The target is biotin--[acetyl-CoA-carboxylase] ligase from an unclassified Candidatus Pelagibacter.

Target sequence: MDTLNINYDKINSTNLEAKNILLAHNVKKAVVTAEEQTSGKGRYGNKWISKKGNLYMSLVFQVKSYYHVKLLQFKILKLLKSVISNLLSEKTQIKVKYPNDILIQNRKVSGILVESINCYSKLYAIVGIGININNSPNTSKWKTIHLNKLLKIKVEPKEIEKKIRNKIKI

Starting nanobody, numbered sequentially along the chain: QVQLVEYGGGSVQAGGYLRLSCVASGSTFGVRIMGWYRQAPGKERELVASIFTNGSANYADSVKGRFTISRDNAKNTVYLQMNSLKPEDTAVYYCAAFKLPGALQKYWGQGTQVTVSS

Backbone model:
Amino acid sequence: MDTLNINYDKINSTNLEAKNILLAHNVKKAVVTAEEQTSGKGRYGNKWISKKGNLYMSLVFQVKSYYHVKLLQFKILKLLKSVISNLLSEKTQIKVKYPNDILIQNRKVSGILVESINCYSKLYAIVGIGININNSPNTSKWKTIHLNKLLKIKVEPKEIEKKIRNKIKI
Amino acid sequence: QVQLVEYGGGSVQAGGYLRLSCVASGSTFGVRIMGWYRQAPGKERELVASIFTNGSANYADSVKGRFTISRDNAKNTVYLQMNSLKPEDTAVYYCAAFKLPGALQKYWGQGTQVTVSS
């Protein structure tokens, strides 16, 4: 079993829990998901409102250097755009707002938070992924959207999780 | 509120084997990770092996293929089978337990000495 996979009903944040698991149990790869977050975080200390019905996922990878953390960030953004784009009609505008966000019709549908940590004499990346699927609370800074507002055939968070994990091979 | 008691330390010759065990008691709900750390004189405490309740195990590179961690969830017990022991394995071995979610609270045993002579 090469990847540790853990799902919680409710947690403070998947990034924080992924850090705690890495510190307590030195893993090569891990996936941490939650149905709900009580203290979800974005960049610069911003809050990520994390009601049930969406995907909240953190990925843990060992990486060779801080440069590879940045490469992973770009890889994940392109991959997320691809996964989401394949669900949408070809007429629906989707774009990446670098360095962290994916927008549909200029509204935020997904964001990532990439962090790194040295432990066990190795460097790890922790990639937090939020995707609005069944709800999309607006913030004071952003207009938001969720996938199932746009889709005739609704998708579940687990379906999107599986697609992402398969493409990353985690 | 989790108490950990180690058993099975001692002295052996190089090439020998030992089996450590650690029993957890008290408020063990949420103990999802148990493991073994070791500390040799003059060195920092290092992870040897750890194991999740689902049997997922992880090992330090220095012990892979020689040590095996296992757990009995019904007995709240973790084991470390140590084969092909080397003098470099000489250390105090500490049992550790971690509750999830929020594994900020670490529980440690008092440690058991393992000494491997040439």
């Amino acid at each position: 079993m090469d990847t540790l996979n853990i799902n919680y009903d409710k947690i403070n944040s998947t990034n924080l829990e992924a850090k705690n698991i890495l510190l307590a149990h030195n893993v090569k790869k891990a996936v941490v998901t939650a149905e709900e977050q009580t203290s979800g975080k974005g960049r610069y200390g911003n809050k990520w409102i994390s009601k049930k019905g969406n995907l909240y996922m953190s990925l843990v990878f060992q990486v060779k250097s801080y440069y590879h953390v940045k490469l992973l960030q770009f890889k994940i953004l392109k991959l997320l755009k691809s996964v989401i784009s394949n669900l949408l009609s070809e007429k629906t505008q989707i774009k990446v707002k670098y360095p962290n966000d994916i927008l549909i019709q200029n509204r935020k549908v997904s964001g990532i938070l990439v962090e790194s940590i040295n432990c066990y004499s190795k460097l790890y990346a922790i990639v937090g992924i939020g995707i609005n699927i069944n709800n999309s609370p607006n913030t004071s800074k952003w207009k938001t959207i969720h996938l199932n507002k746009l889709l005739k055939i609704k998708v579940e968070p687990k379906e999107i999780e599986k697609k992402i994990r398969n493409k990353i091979k985690i | 509120q989790v108490q950990l008691v180690e058993y099975g330390g001692g002295s052996v010759q190089a090439g020998g084997y030992l089996r450590l065990s650690c029993v957890a008691s008290g408020s063990t709900f949420g103990v999802r990770i148990m493991g073994w750390y070791r500390q040799a004189p003059g060195k920092e405490r290092e992870l040897v092996a750890s194991i999740f309740t689902n049997g997922s195990a992880n090992y330090a590179d220095s012990v892979k293929g020689r040590f095996t961690i296992s757990r009995d969830n019904a007995k709240n017990t973790v084991y470390l089978q140590m084969n092909s022991l080397k003098p470099e394995d000489t250390a105090v071995y500490y049992c550790a337990a971690f509750k999830l979610p929020g594994a900020l609270q670490k529980y440690w045993g008092q440690g058991t000495q393992v000494t491997v002579s040439s």

Nothing here is measured: all structures and effects on binding are model predictions.

The first round is Leu100→Arg + Pro101→Ile in the nanobody's CDR3, where Leu100 rests on the target's Ile21 and Pro101 on its Tyr8 and Ile11. The model says the pair greatly weakens the interface, and the starting design remains the template. The variant cannot be placed reliably. A charge beside a hydrophobic residue and the loss of proline's stiffness are both plausible causes.

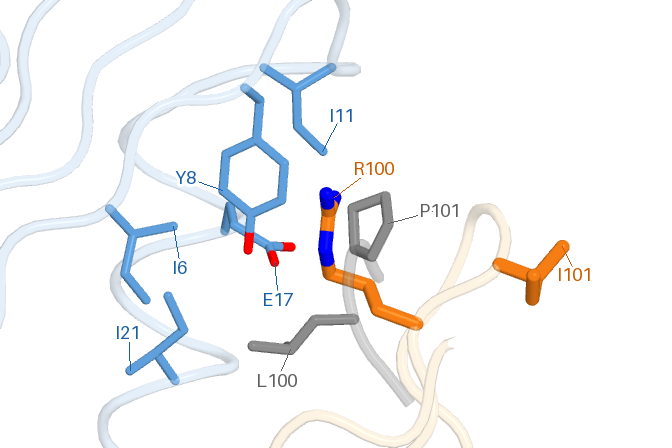
Leu100→Arg + Pro101→Ile, overlaid on the template's pose near target Tyr8, Ile11 and Ile21, with old side chains gray, new ones orange and target residues blue. These views use one predicted model apiece and draw its polar contacts as dashes; only those that persist from model to model count as bonds in the text.

Ser56→Asp changes a CDR2 residue that only grazes the target's Leu4 and His25. Scored against the target, it shows a predicted gain in affinity and becomes the template. Asp56 lies against Leu4 and hydrogen-bonds to His25 through both backbone and side chain, while the nanobody's Ser50 and Asn58 each add a bond to that histidine. The longer, hydrogen-bond-accepting side chain probably helps organize this polar network.

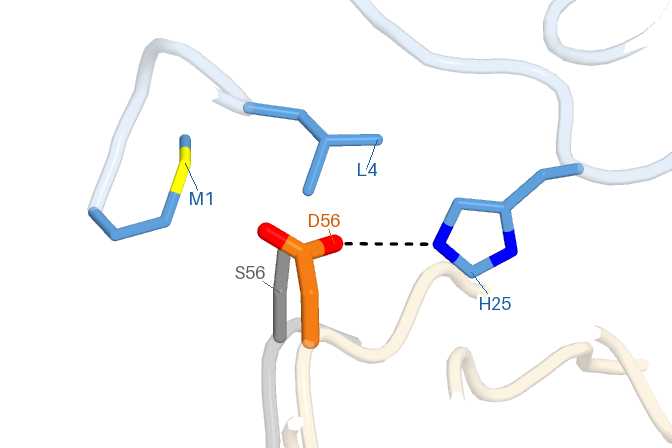
Ser56→Asp beside target Leu4 and His25.

Ile33→Val + Thr53→Asp trims a CDR1 residue lying on the target's Ala24 and His25 and alters a CDR2 residue with no lasting contact. Following these mutations, predicted binding is enhanced, and both enter the template. Val33 keeps the same partners and Asp53 still has none. The nanobody's Leu100 now also reaches target Asn20, while Ser50 loses its bond to the His25 backbone. The smaller valine may let the surfaces settle together, but neither mutation is tested alone.

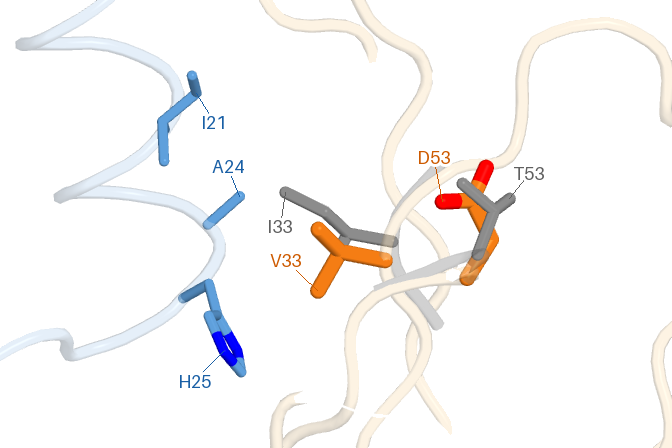
Ile33→Val + Thr53→Asp, with target Ile21, Ala24 and His25.

Ser50→Leu + Asn58→Gln replaces two CDR2 residues that hydrogen-bond to the target's His25, with Asn58 also bonding to the backbone of its Asn26. The model says this severely weakens the interface, so the template stays. The nanobody shifts: Leu50 merely leans on His25, and Gln58 meets target Asp2 and Val27. Two salt bridges appear elsewhere, but Val33 loses target Ala24 and Phe52 loses target Ile21. The short polar residues probably help hold the original alignment.

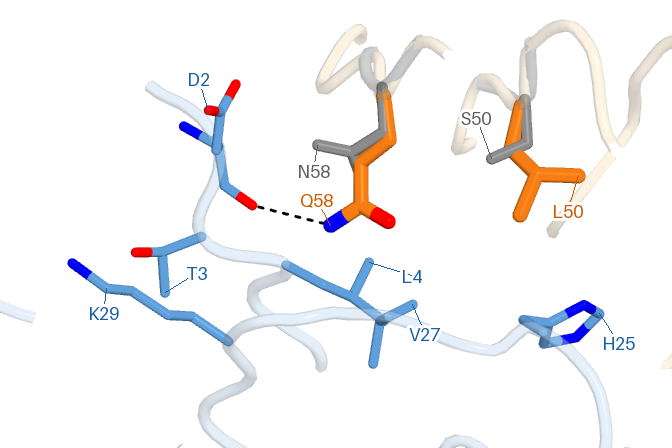
Ser50→Leu + Asn58→Gln, with target Asp2, His25 and Val27.

Phe52→Trp enlarges the CDR2 ring that sits among the target's strand residues Leu4 and Ile6, helix residue Ile21 and loop residue His25. The variant scores as a predicted loss in affinity and is dropped. Tryptophan touches the same four residues, so the contacts alone do not explain the loss. This largely hydrophobic patch may simply fit the smaller ring better.

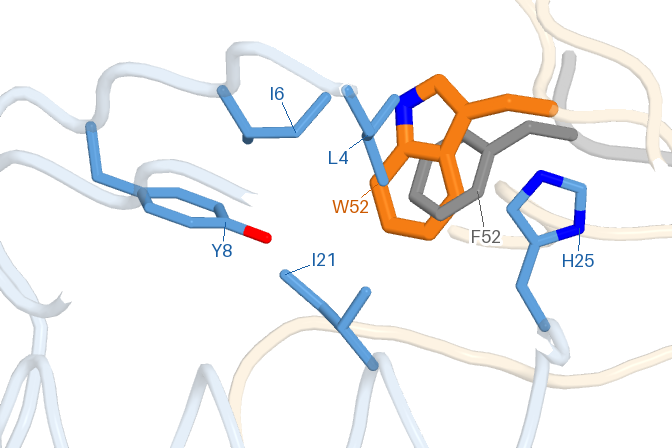
Phe52→Trp among target Leu4, Ile6, Ile21 and His25.

Ser50→Phe + Phe52→Tyr alters both the serine bonded to target His25 and the ring on that hydrophobic patch. With the pair in place, predicted binding is sharply reduced, and the template is retained. No dependable pose emerges. Phe50 puts bulk where a hydrogen bond was, and Tyr52 brings a hydroxyl to a greasy surface; either could be responsible.

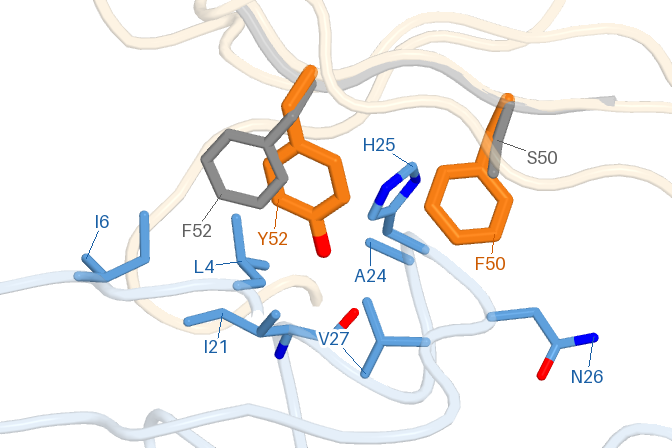
Ser50→Phe + Phe52→Tyr, overlaid on the template's pose near target Leu4, Ile6, Ile21 and His25.

Asn54→Glu + Asp56→Arg changes two CDR2 residues: Asn54 skims the target's Leu4 and Ile6, and Asp56 contacts Leu4 and bonds to His25. The model says the interface is much weaker, and neither mutation is kept. Glu54 only brushes Leu4, while Arg56 touches Leu4 and bonds to the backbone of target Asp2. Losing position 56's bonds to His25 is a likely cost, though the glutamate may contribute.

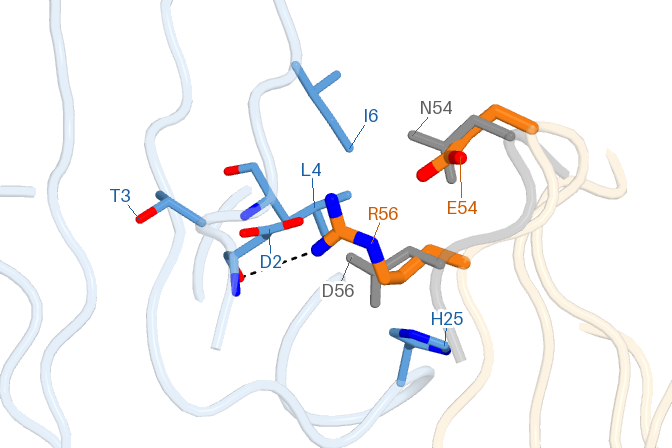
Asn54→Glu + Asp56→Arg, with target Asp2, Leu4, Ile6 and His25.

Ile51→Asp affects a CDR2 residue in only marginal contact with target His25. The variant shows a large predicted loss in affinity and is set aside. The model cannot dock it with confidence. This isoleucine usually faces a nanobody's core, so a charge here probably disturbs the strand carrying Ser50 and Phe52.

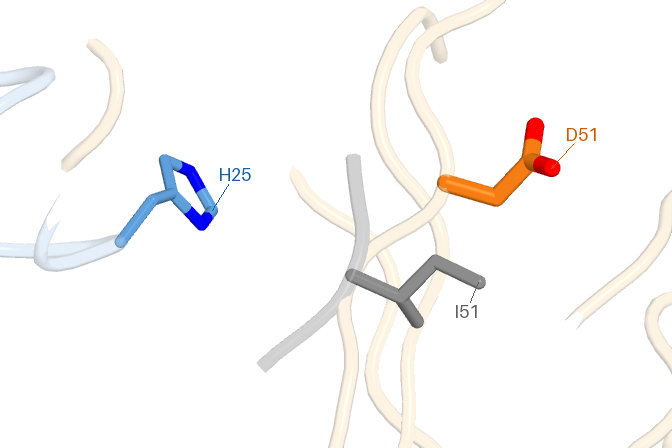
Ile51→Asp near target His25.

Leu104→Ala shortens a CDR3 side chain lying against Asn20 and Leu23 on the target's helix. Following the mutation, predicted binding is reduced, and the template keeps leucine. Ala104 makes no stable contact, presumably because a methyl group is too short to reach the helix.

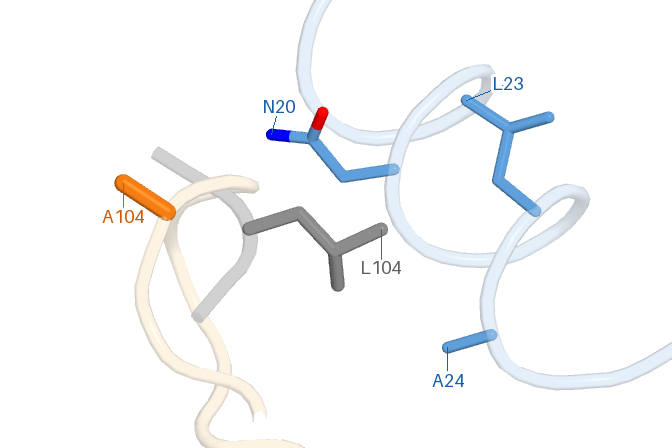
Leu104→Ala opposite target Asn20, Leu23 and Ala24.

Arg32→Ile + Leu104→Phe enlarges that same side chain and replaces a CDR1 arginine that lightly touches the target's Ile6 and Tyr8. The model says the combination weakens the interface considerably, leaving the template as it is. Ile32 has no steady partner, while Phe104 keeps Asn20 and Leu23 and adds target Ala24. The contacts do not explain so large a drop, which could reflect either the missing arginine or an awkwardly fitting ring.

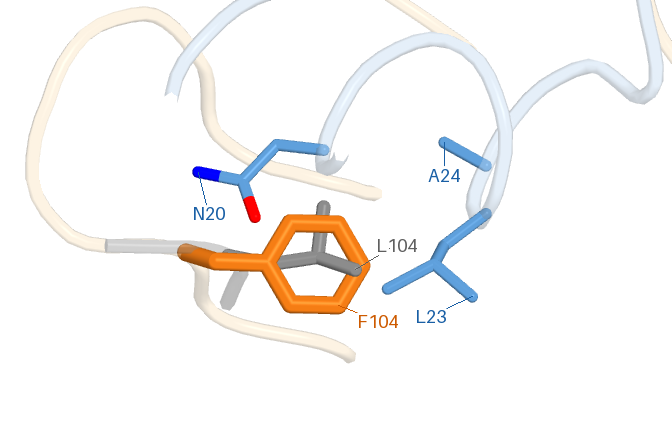
The Leu104→Phe mutation, with target Asn20, Leu23 and Ala24.

Leu100→Pro changes the CDR3 residue covering the target's Asn20 and Ile21. Scored against the target, the variant has a steep predicted loss in affinity and is not carried forward. Its placement is uncertain. Proline both removes leucine's hydrophobic reach and constrains the backbone, which may distort the loop.

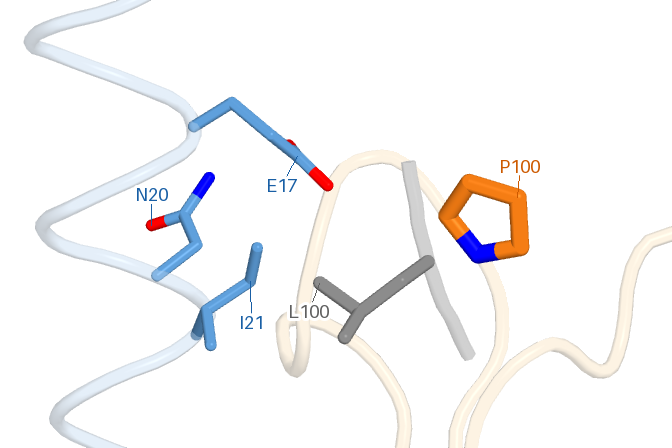
Leu100→Pro beside target Glu17, Asn20 and Ile21.

Phe52→Ser + Pro101→Gly removes the ring on the target's Leu4, Ile6, Ile21 and His25, along with the proline against its Tyr8 and Ile11. After these mutations, predicted binding is greatly reduced, and the template stands. The model finds no convincing arrangement. Serine would leave the hydrophobic patch uncovered, a plausible cause, although this round cannot separate it from the glycine's effect.

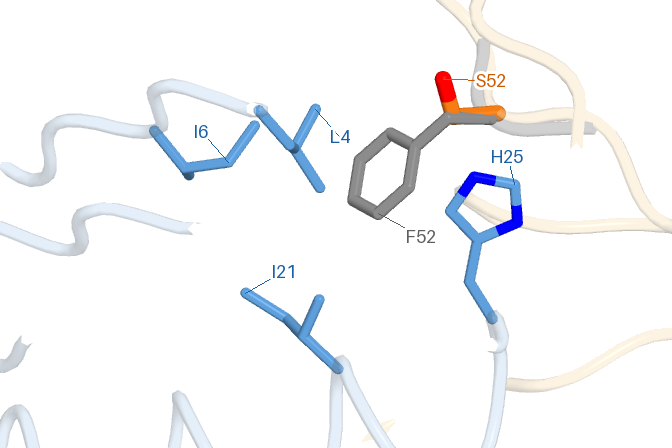
The Phe52→Ser mutation, overlaid on the template's pose among target Leu4, Ile6, Ile21 and His25.

Arg32→Phe + Phe98→Tyr replaces the arginine at the edge of target Ile6 and Tyr8 and adds a hydroxyl to the CDR3 ring resting on target Ala24. The model says the pair strongly weakens the interface, and it is discarded. There is no reliable pose to inspect. Arginine has now been replaced in two poorly scoring pairs, suggesting that it matters, though a hydroxyl might also be hard to bury near Ala24.

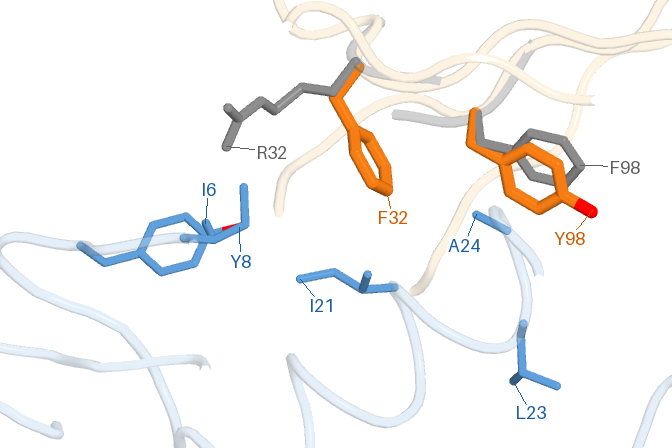
Arg32→Phe + Phe98→Tyr, overlaid on the template's pose near target Ile6, Tyr8 and Ala24.

Val33→Asn makes the CDR1 residue against the target's Ala24 and His25 polar. The variant scores as a large predicted loss in affinity, so valine stays. The model cannot settle on a binding mode. Both isoleucine and valine are accommodated here, which suggests that the site needs a nonpolar side chain and cannot satisfy an amide.

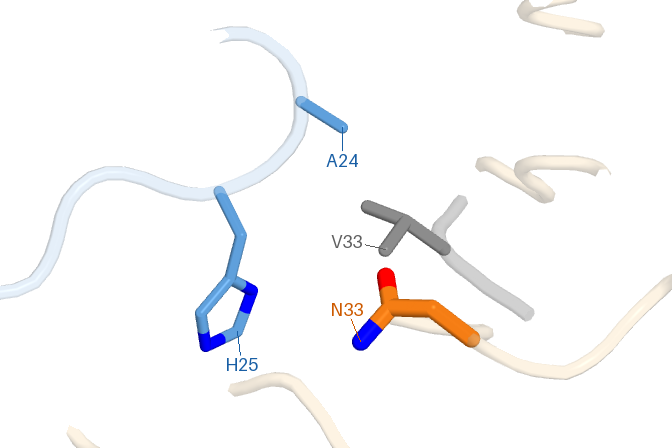
Val33→Asn next to target Ala24 and His25.

Asp56→Phe + Pro101→Gly replaces the aspartate that touches target Leu4 and bonds to His25, and the proline that meets target Tyr8 and Ile11. Following the pair, predicted binding is enhanced, and this variant becomes the template. Phe56 spreads over the target's Asp2, Thr3, Leu4, His25 and Val27, and the Gly101 backbone bonds to its Glu17. The nanobody's Arg32 settles on target Ile6, while Asn58 lets go of His25 and framework Leu47 loses target Tyr120. Broader packing and a more adaptable CDR3 may both help. The glycine's success in this pair also points to Ser52 as the main problem in its earlier pairing.

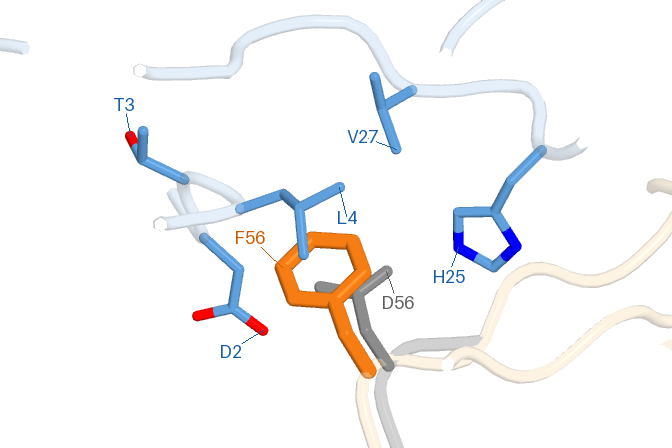
The Asp56→Phe mutation, with target Asp2, Thr3, Leu4, His25 and Val27.

Ala57→Pro + Gln105→Glu changes a CDR2 residue that grazes target His25 and a CDR3 residue without a steady contact. The model says the pair strengthens the interface, and both join the template. Neither new residue adds a contact, but the backbone of the nanobody's Gly102 trades a bond to target Asn20 for bonds to Asn12 and Glu17. The benefit seems indirect, perhaps through a stiffer CDR2 or a repositioned CDR3.

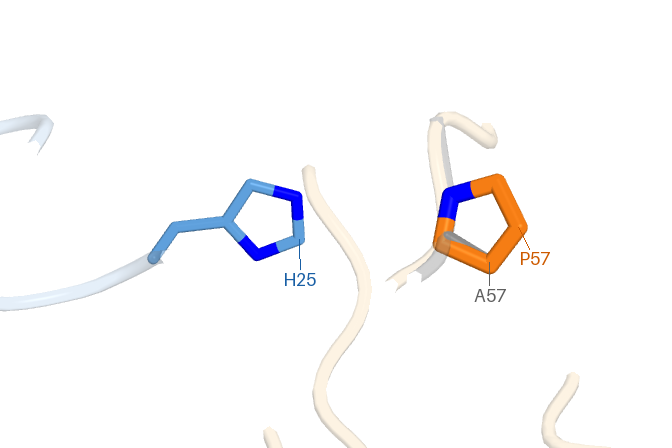
The Ala57→Pro mutation near target His25.

Phe52→Leu + Phe56→Ala removes both CDR2 rings, one on the target's hydrophobic patch and the other across its Asp2, Thr3, Leu4 and Val27. The variant shows a major predicted loss in affinity and is not adopted. Leu52 keeps Leu4 and His25 but misses Ile6 and Ile21, and Ala56 retains only a backbone bond to His25. Gly102 also reverts to target Asn20. Reduced hydrophobic coverage at both sites is the likely explanation.

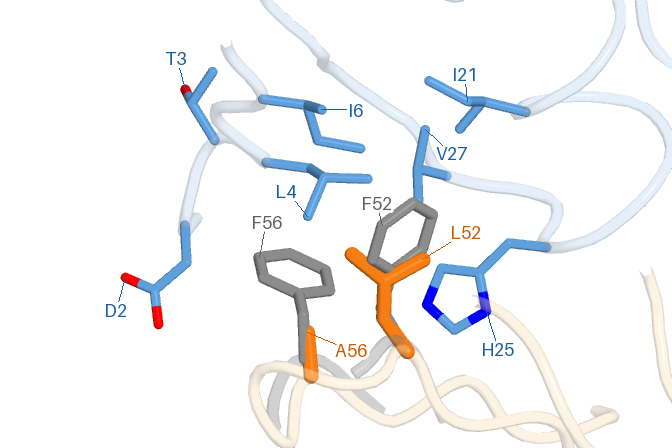
Phe52→Leu + Phe56→Ala, with target Leu4, Ile6, Ile21, His25 and Val27.

Phe56→Pro + Phe98→Met replaces the ring over the target's N-terminal residues and Val27, and the ring on its Ala24. With these mutations, predicted binding is reduced, and the template is unchanged. Met98 still meets Ala24, but Pro56 keeps only the backbone bond to His25, and the nanobody's Arg32 loses a hydrogen bond to target Tyr8. The packing lost at position 56 probably matters, though methionine's share is unknown.

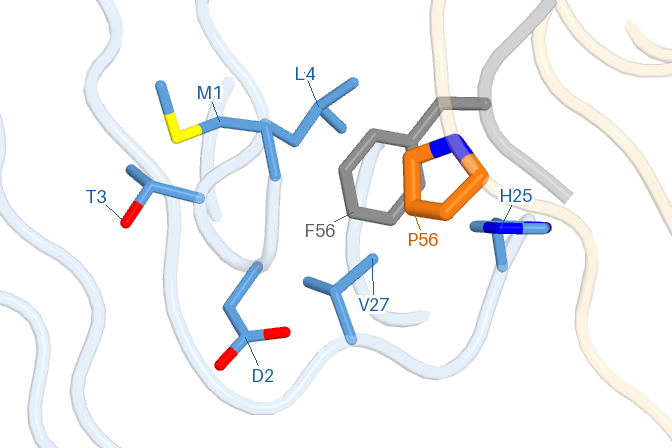
The Phe56→Pro mutation, with target Asp2, Thr3, Leu4, His25 and Val27.

The best design is therefore the template carrying Ile33→Val + Thr53→Asp + Ser56→Phe + Ala57→Pro + Pro101→Gly + Gln105→Glu. It has a confidently modelled interface and is predicted to bind far better than the start.

Final sequence: QVQLVEYGGGSVQAGGYLRLSCVASGSTFGVRVMGWYRQAPGKERELVASIFDNGFPNYADSVKGRFTISRDNAKNTVYLQMNSLKPEDTAVYYCAAFKLGGALEKYWGQGTQVTVSS

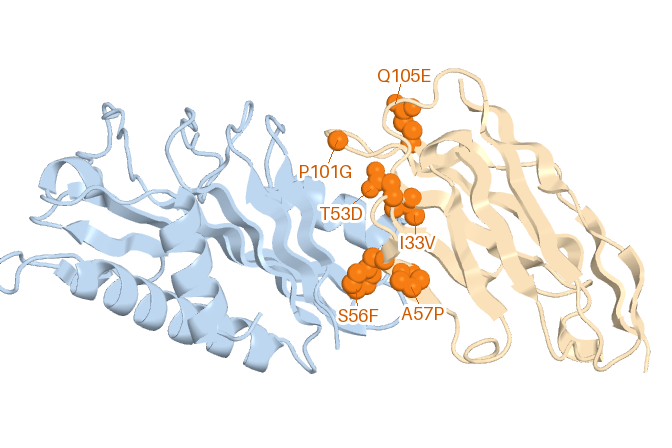
The final complex, with the target pale blue, the nanobody pale orange and the side chains that differ from the start as orange spheres.

The predictions favor a binder that covers the target's Leu4, Ile6 and Ile21 with phenylalanine at position 52 and surrounds its His25 with a small polar Ser50 and a branched nonpolar Val33. At position 56, aspartate improves on serine by bonding to His25, while the best design uses phenylalanine to reach target Asp2, Thr3, Leu4 and Val27. Along the target's helix, they favor leucines at 100 and 104, with Phe98 retained on Ala24 and the backbone of Gly101 and Gly102 bonding to Glu17. The nanobody's Arg32 and Asn58 hold the edges at target Tyr8 and Asn26, although their value is never isolated.

Single mutations argue against a polar residue at 33, a charge at 51, a larger ring at 52, proline at 100 and a very short side chain at 104. Paired mutations suggest, less firmly, avoiding bulk at 50, shrinking either CDR2 ring, or placing arginine at 56 or 100.